Scientist: An arginine near the end of a target helix stands out at this site, with the antibody meeting its charge, its stalk and its backbone. The target is a response regulator from Alphaproteobacteria.

Its sequence is: MTSALDRSLRILVAEDDAMIAFDVIDALAEFGCTASGPAATVKAALNKAEDPADQIDGALLDLDLRGERSYPVATALIRRNIPFAFTSGYGADAIEAAFRAYPCLLKPINRSDLLTVLRGFQTPADGADALNGLLCRKPDHTRGPEG

The starting antibody Fv is: VH: DVQLQESGPSLVKPSQTLSLTCSVTGDRIILFQWSWIRKFPGNRLEYMGYVMLLDETAYNPSLKSRISITRDTSKNQYYLDLNSVTTEDTATYYCANPLRNYWGQGTLVTVSA VL: DIVLTQSPATLSVTPGNSVSLSCRASQSVKGYLHWYQQKSHESPRLLIKYVSRRDSGIPSRFRGRGRGTRFRLSINSVETEDFGMYFCQQTYSSHQTFGGGTKLEIK

Modelled complex:
């Protein structure tokens, strides 16, 4: 194997913290990927997600972009059949029931978990079980209901 | 390896409802948009509609008074109901996610008295 | 409705030669145009998405191009496995539509 992925992927990075965004972009580059964005707002991320000229293979969506939930971006990606994962701050968020099936990476994002997500973007069947293990959820009794 | 399989009747009488099931294995249907597409005699394809997240649907306007597409994520299945069929609804019906290249094998449904 | 008109309806070619298939949209589809192949007794197969992006595993002899309302699918050095029906599709509107198809057959 000459690389961690079968091909280069173009990944939308929706993240409102510039330093976190650049760290993610650097990590993507280590895996031979390129980034769309970074997009710091839901509006900016939607513009990227809905632009057919931006040939996005997958997305990493901060759950909260400047106080606004990124769910509209996720919906736009689903309409384009583009896979994605949420990212979230450590121990921070409850995901709405409709979106709990999607993978989620806790920040700070480690390289191994990121690679697992990227492999799932290439080949959903290969990554399905590993992606199910990537959750942003708090321990059992610390937040409201998951669904 | 993702597999889609259509099931349902191969013969339906005019004025009845055509009901088909798409069973999906190898991926979770909650994650994506899922479509019904039919091929008429003469090799013409018609996009019928989709269902996706939050049970959002969009239907071909020529069918919209007669069509319903629904899903059951716990069974990993989605469904087509086409009411008031005529012989002009005779076609091979595919369940699909075309942009991810997921297609069922197709099922021929004949509408005939 | 966005109408996609494909031409020619039938295209005969000797293997090894190159062909180009046309898809014209009645209005702009803003790059939401995709190409499929359907061989006899098979389900459709995605070739090109978003005008020019080959799907995984599609040979490089398949190339898409276009802008505005005019789109083309090129097949360089046609191989015997390439014969069959080719369809364009637009997904710009929620009322998605297919073109009428081009049959590629051996000359």
């Amino acid at each position: 194997m000459t690389s961690a992925l079968d091909r280069s992927l173009r990944i939308l990075v929706a993240e409102d913290d510039a330093m976190i965004a650049f760290d993610v972009i650097d990590a993507l580059a280590e895996f031979g990927c390129t980034a769309s964005g970074p997009a710091a707002t839901v509006k900016a991320a939607l513009n990227k997600a809905e632009d057919p000229a931006d040939q996005i293979d997958g997305a990493l969506l901060d759950l909260d972009l400047r106080g606004e939930r990124s769910y509209p971006v996720a919906t736009a990606l689903i309409r384009r059949n583009i896979p994605f994962a949420f990212t979230s701050g450590y121990g921070a968020d409850a995901i709405e029931a409709a979106f709990r099936a999607y993978p989620c990476l806790l920040k700070p994002i480690n390289r191994s978990d990121l690679l697992t997500v990227l492999r799932g973007f290439q080949t959903p069947a290969d990554g399905a079980d590993a992606l199910n293990g990537l959750l942003c959820r708090k321990p059992d009794h610390t937040r409201g209901p998951e669904g | 390896d993702v597999q889609l399989q259509e099931s349902g009747p191969s013969l339906v009488k005019p004025s009845q409802t055509l009901s088909l099931t798409c069973s999906v294995t190898g991926d979770r249907i909650i994650l994506f948009q899922w479509s019904w597409i039919r091929k008429f005699p003469g090799n013409r394809l018609e996009y019928m509609g989709y269902v996706m997240l939050l049970d959002e649907t969009a239907y071909n306007p020529s069918l919209k008074s007669r069509i319903s597409i629904t899903r059951d994520t716990s069974k990993n299945q989605y469904y087509l109901d086409l009411n008031s069929v005529t012989t002009e609804d005779t076609a091979t019906y595919y369940c699909a996610n075309p942009l991810r290249n997921y297609w069922g094998q197709g099922t021929l449904v004949t509408v005939s008295a | 409705d966005i109408v996609l008109t494909q031409s020619p309806a039938t295209l005969s070619v000797t293997p090894g030669n190159s062909v180009s298939l046309s898809c014209r949209a009645s209005q702009s589809v803003k790059g939401y145009l995709h190409w499929y192949q359907q061989k006899s007794h098979e389900s459709p197969r995605l070739l090109i998405k978003y005008v020019s992006r080959r799907d995984s595993g599609i040979p490089s002899r398949f190339r898409g191009r276009g802008r505005g309302t005019r789109f083309r699918l090129s097949i360089n050095s046609v191989e015997t496995e390439d014969f069959g029906m080719y369809f364009c599709q637009q997904t710009y509107s929620s009322h998605q539509t297919f073109g009428g198809g081009t049959k590629l057959e051996i000359k």

How do the two fit together?

Colleague: The structures and outcomes here are all computational predictions, and none has been measured experimentally. Numbering each chain sequentially, your arginine is target Arg79. It forms a salt bridge with heavy Glu56, lies against heavy Met52 and hydrogen-bonds through its backbone to heavy Gln33. The heavy chain also covers target Ile78, Asn81 and the loop from Ala98 to Tyr102, while the light chain sits over target Pro52 and Arg80.

Scientist: What happens with heavy R28Y/Y50Q, in CDR-H1 and CDR-H2?

Colleague: The modelled interface deteriorates sharply. Heavy Arg28 only grazes target Ala101 and Asn132, and heavy Tyr50 only brushes target Arg79. The variant has no reliable pose, and such light contacts neither explain the loss nor show which mutation causes it. We keep the starting design.

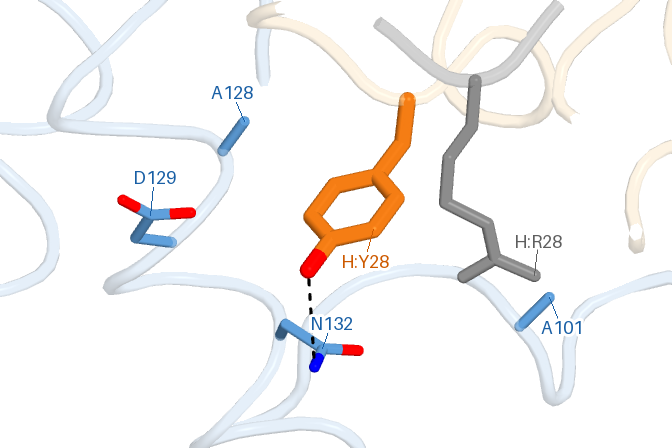
Heavy R28Y near target Ala101, Ala128, Asp129 and Asn132, with the old side chain gray, the new one orange and target residues blue. These views use one predicted model apiece and draw its polar contacts as dashes; only those that persist from model to model count as bonds in the text.

Scientist: And heavy D27L/F32N, both in CDR-H1?

Colleague: That pair is predicted to weaken binding greatly, so it is dropped. Heavy Asp27 lies at the fringe of target Pro124, and heavy Phe32 makes glancing contact with target Ile78 and Asn81. The variant cannot be placed with confidence. Losing a charge or an aromatic ring might disturb the loop, but the two effects cannot be separated here.

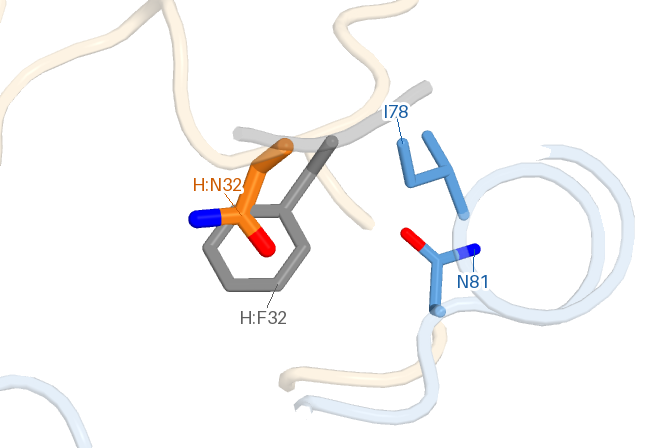
Heavy F32N beside target Ile78 and Asn81.

Scientist: What does light G31V do in CDR-L1?

Colleague: The variant is predicted to bind far more weakly and is set aside. Light Gly31 hardly meets target Pro52, and valine leaves the pose uncertain. Glycine fits tight spaces and allows backbone angles that a branched residue resists, so crowding or loop strain is a plausible cause.

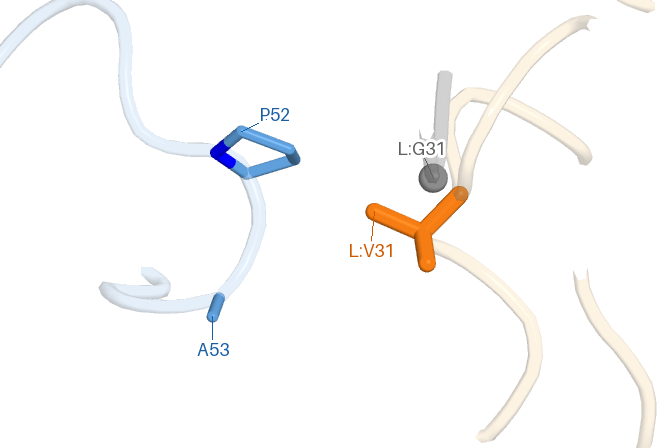
Light G31V beside target Pro52 and Ala53.

Scientist: How about light Y50M, in CDR-L2?

Colleague: The modelled interface deteriorates badly, and the tyrosine stays. Light Tyr50 rests against target Pro52 and Arg80 and hydrogen-bonds to that arginine. Methionine has neither the flat ring nor the hydroxyl, which may be why no dependable pose emerges.

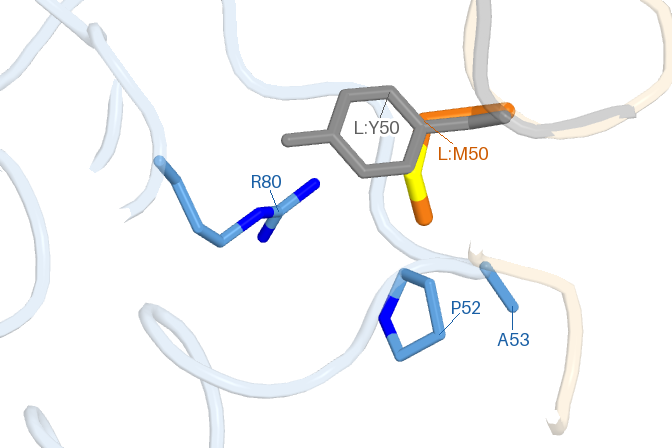
Light Y50M, laid onto the earlier design's pose, with target Pro52, Ala53 and Arg80.

Scientist: And light Y50L at the same position?

Colleague: Leucine is predicted to weaken binding, though less severely than methionine. It keeps contact with target Pro52 and picks up target Gln55, but loses both the packing and the hydrogen bond with target Arg80. Taken together, these variants suggest that hydrophobic bulk alone cannot replace tyrosine here. The starting design remains the best design so far.

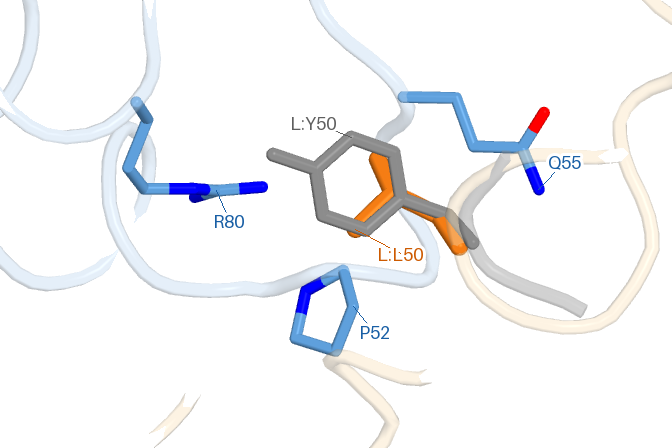
Light Y50L with target Pro52, Gln55 and Arg80.

Scientist: In CDR-H3, what comes of heavy R100H?

Colleague: Much weaker binding is predicted, so it is not kept. Heavy Arg100 lies along target Asn81 and donates a hydrogen bond to its backbone. With histidine there is no trustworthy pose. Its shorter, stiffer and mostly neutral side chain probably cannot reproduce that reach.

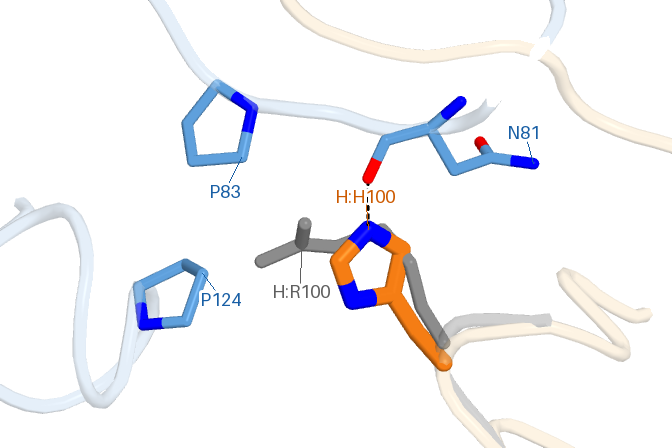
Heavy R100H near target Asn81, Pro83 and Pro124.

Scientist: How does heavy M52L fare in CDR-H2?

Colleague: It is predicted to bind more weakly, and we retain methionine. Heavy Met52 nestles against target Ile78 and Arg79, whereas the leucine variant's placement is uncertain. Both residues are hydrophobic, so shape is the likely difference: a flexible, unbranched chain can follow a helix surface that a forked one may fit poorly.

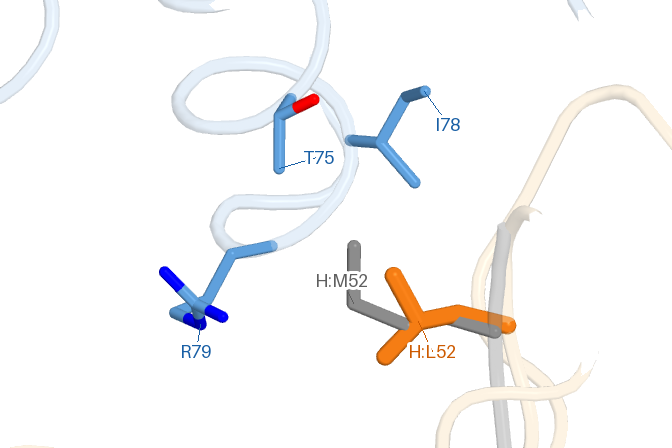
Heavy M52L with target Thr75, Ile78 and Arg79.

Scientist: What about heavy N97S/R100S, both in CDR-H3?

Colleague: The modelled interface deteriorates, and the pair is discarded. Heavy Asn97 and Arg100 each hydrogen-bond to target Asn81, and the serine variant has no settled pose. Serine can make hydrogen bonds too, but may be too short to make these. I cannot apportion the loss between the mutations.

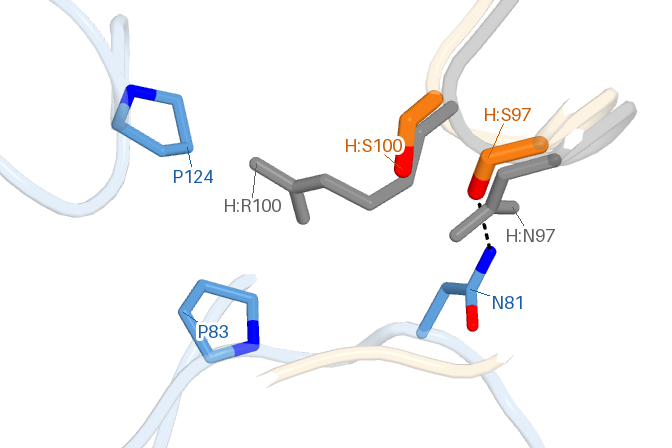
Heavy N97S/R100S near target Asn81, Pro83 and Pro124.

Scientist: And heavy N97R alone?

Colleague: It is predicted to weaken binding by a wide margin. The small amide of heavy Asn97 pairs with target Asn81, and arginine leaves no convincing pose. It brings much more length and another positive charge near heavy Arg100, so I infer that this spot needs a polar group of the right size. We still have the starting design.

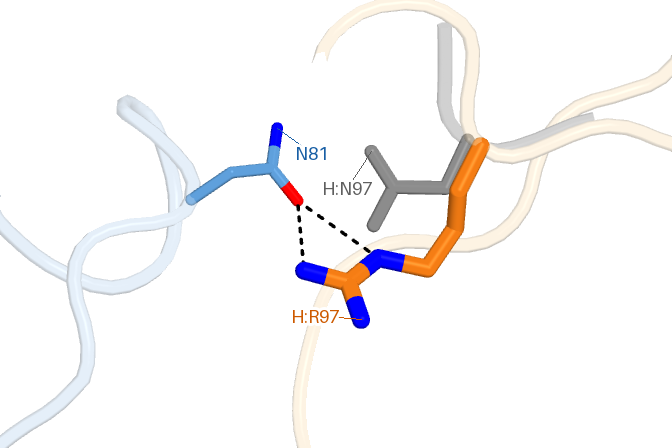
Heavy N97R beside target Asn81.

Scientist: What is the effect of light Y32F, in CDR-L1?

Colleague: The modelled interface improves, making this the best design so far. Light Tyr32 hydrogen-bonds to the backbone of target Glu50 and touches target Pro52 and Arg80. Phenylalanine keeps only the Pro52 contact. Elsewhere, heavy Gly26 gains a backbone-to-backbone hydrogen bond with target Ala125, and heavy Asn97 now packs against target Asn81. The local losses do not explain the gain, but removing the hydroxyl may let the whole antibody settle differently.

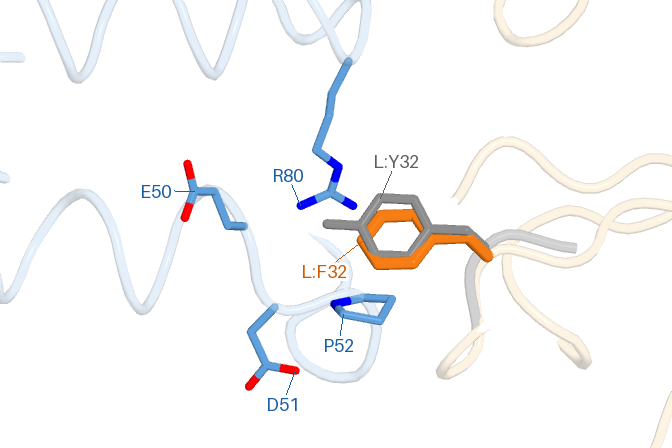
Light Y32F with target Glu50, Asp51, Pro52 and Arg80.

Scientist: On that background, what does heavy R28T/L99W do in CDR-H1 and CDR-H3?

Colleague: This variant is predicted to bind much more weakly, so only light Y32F goes forward. In the best design so far, heavy Arg28 hydrogen-bonds to the backbone of target Ala101 and to target Asn132, against which it also lies. Heavy Leu99 just skims target Arg80. The new pose is unreliable. Threonine may fall short of arginine's partners, tryptophan may crowd the interface, or both.

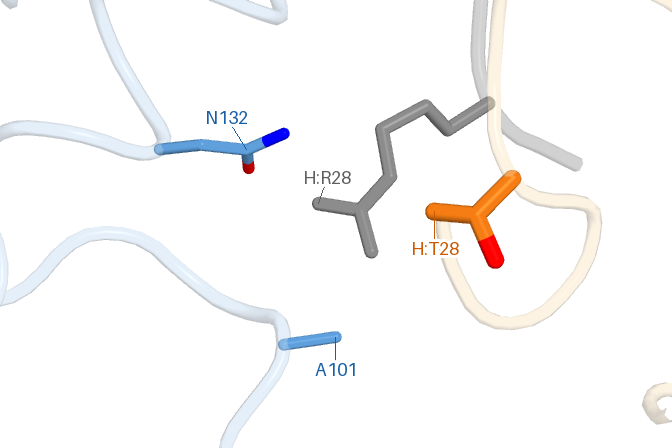
Heavy R28T with target Ala101 and Asn132.

Scientist: How about heavy L31Y/L53V, in CDR-H1 and CDR-H2?

Colleague: The pair is predicted to strengthen binding and joins light Y32F in the best design so far. Heavy Leu31 touches target Tyr102, and tyrosine extends that contact to target Pro103. Heavy Val53 keeps leucine's contacts with target Ile78 and Phe99 but gives up Thr75 and Tyr102. Meanwhile, heavy Met52 gains target Thr75, and heavy Asp27 loses target Pro124. A larger residue and a smaller one may share this surface better, though neither can be credited alone.

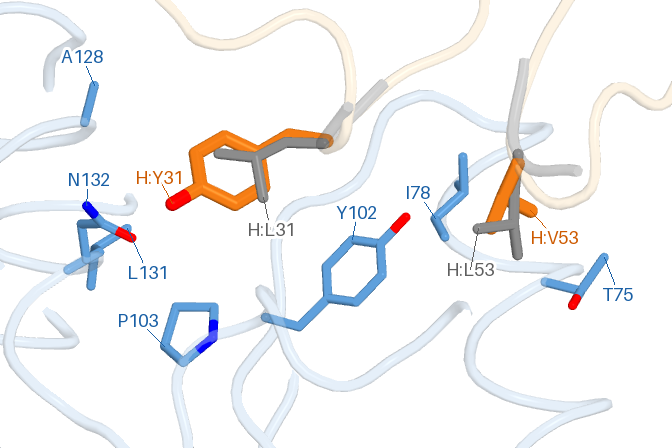
Heavy L31Y/L53V with target Thr75, Ile78, Tyr102, Pro103, Ala128, Leu131 and Asn132.

Scientist: What follows from heavy Y31V?

Colleague: The modelled interface deteriorates steeply, and the mutation is rejected. Heavy Tyr31 spans target Tyr102 and Pro103, while valine yields no credible pose. A short side chain that branches next to the backbone probably cannot reach far enough across this surface.

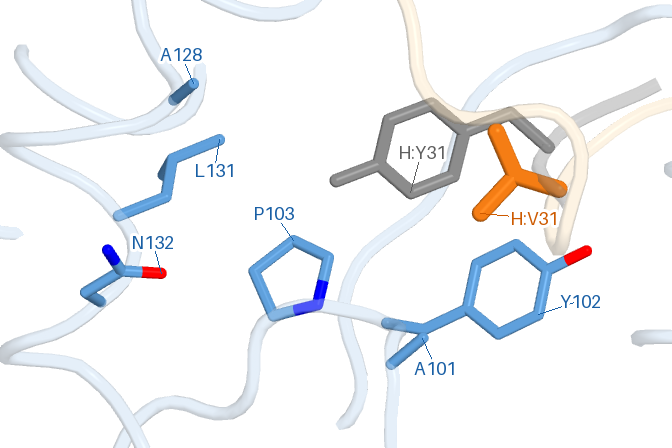
Heavy Y31V near target Ala101, Tyr102, Pro103, Ala128, Leu131 and Asn132.

Scientist: And heavy F32N by itself?

Colleague: Binding is predicted to be far weaker, so phenylalanine stays. Heavy Phe32 now sits against target Asn81 and Pro83, and the asparagine variant cannot be positioned reliably. A small polar amide is probably a poor substitute for the ring's broad nonpolar face. This mutation could therefore account for the earlier D27L/F32N result, although the background differs.

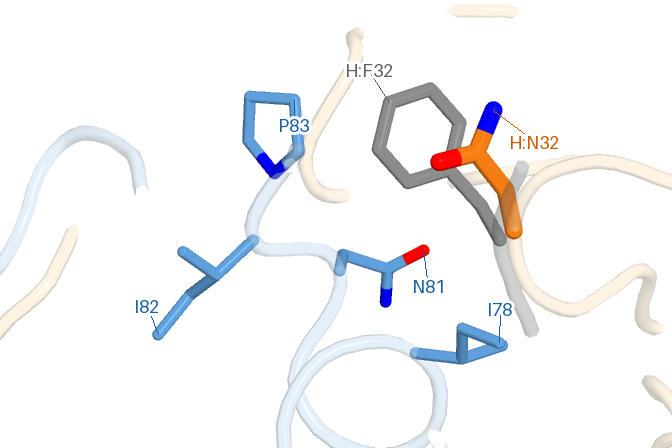
Heavy F32N with target Ile78, Asn81, Ile82 and Pro83.

Scientist: What does heavy I30L do in the same loop?

Colleague: The modelled interface is essentially unchanged, and we keep isoleucine. Both residues touch target Ala101 and make a backbone hydrogen bond to target Tyr102. Leucine adds packing against Tyr102, with no clear benefit. The tolerance may arise because the hydrogen bond does not depend on how the side chain branches.

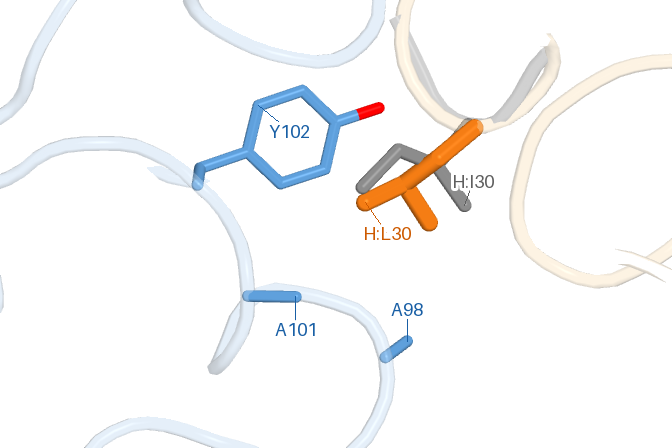
Heavy I30L with target Ala98, Ala101 and Tyr102.

Scientist: And heavy Y31R?

Colleague: This variant is predicted to bind more tightly and becomes the best design so far. Arginine gives up tyrosine's contacts with target Tyr102 and Pro103. Instead, it hydrogen-bonds to the backbone of target Gly120 and lies against target Pro124, which heavy Asp27 also touches again. Alongside the leucine, tyrosine and valine results, this suggests that the position rewards reach, with arginine's polar tip finding a partner on another part of the target.

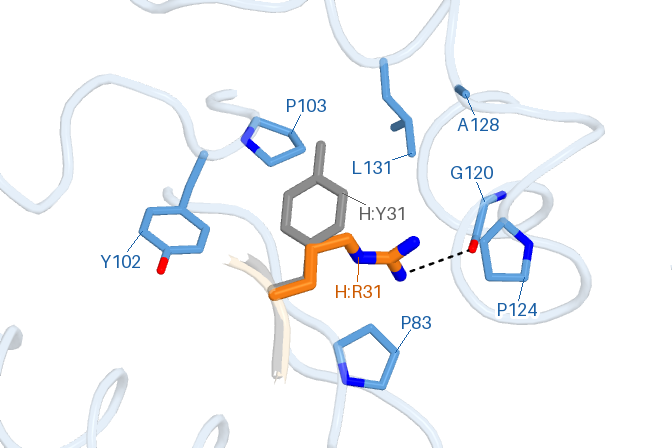
Heavy Y31R with target Pro83, Tyr102, Pro103, Gly120, Pro124, Ala128 and Leu131.

Scientist: Which design comes out best overall?

Colleague: The one carrying heavy L31R/L53V and light Y32F relative to the start. Its modelled interface is greatly improved and is predicted with confidence.

Its sequence is: VH: DVQLQESGPSLVKPSQTLSLTCSVTGDRIIRFQWSWIRKFPGNRLEYMGYVMVLDETAYNPSLKSRISITRDTSKNQYYLDLNSVTTEDTATYYCANPLRNYWGQGTLVTVSA VL: DIVLTQSPATLSVTPGNSVSLSCRASQSVKGFLHWYQQKSHESPRLLIKYVSRRDSGIPSRFRGRGRGTRFRLSINSVETEDFGMYFCQQTYSSHQTFGGGTKLEIK

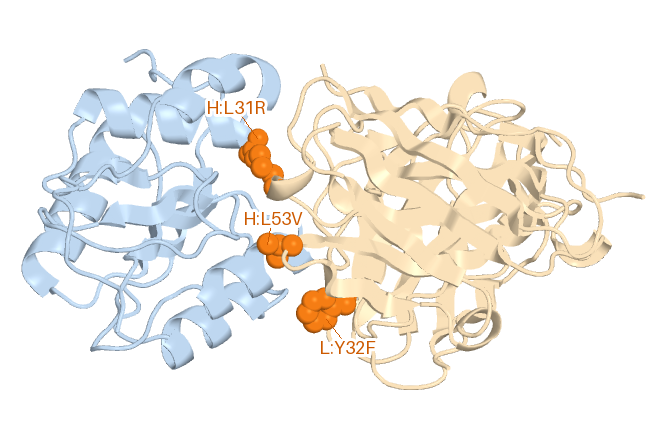
The whole final complex, with the target pale blue, the binder pale orange and the side chains that differ from the start shown as orange spheres.

Scientist: So what does this target want from a binder?

Colleague: The predictions favor close attention to target Ile78 through Asn81. Heavy Met52 supplies flexible hydrophobic packing, heavy Phe32 an aromatic face, and heavy Gln33, Asn97 and Arg100 hydrogen bonds. Heavy Val53 covers target Ile78 and Phe99, though its benefit appears only as part of a pair. The salt bridges from heavy Glu56 to target Arg79 and from light Arg53 to target Asp57 persist, but no variant probes them.

In CDR-H1, the models favor long hydrogen-bond donors: heavy Arg31 toward target Gly120 and, less certainly, heavy Arg28 toward target Ala101 and Asn132. Heavy position 30 accepts isoleucine or leucine. Around target Pro52, they favor rings, with tyrosine at light 50, where it also engages target Arg80, and phenylalanine at light 32.

They argue against valine at position 31 of either chain, aliphatic replacements for light Tyr50, leucine at heavy 52, asparagine at heavy 32, and changing the reach of the polar side chains that hold target Asn81.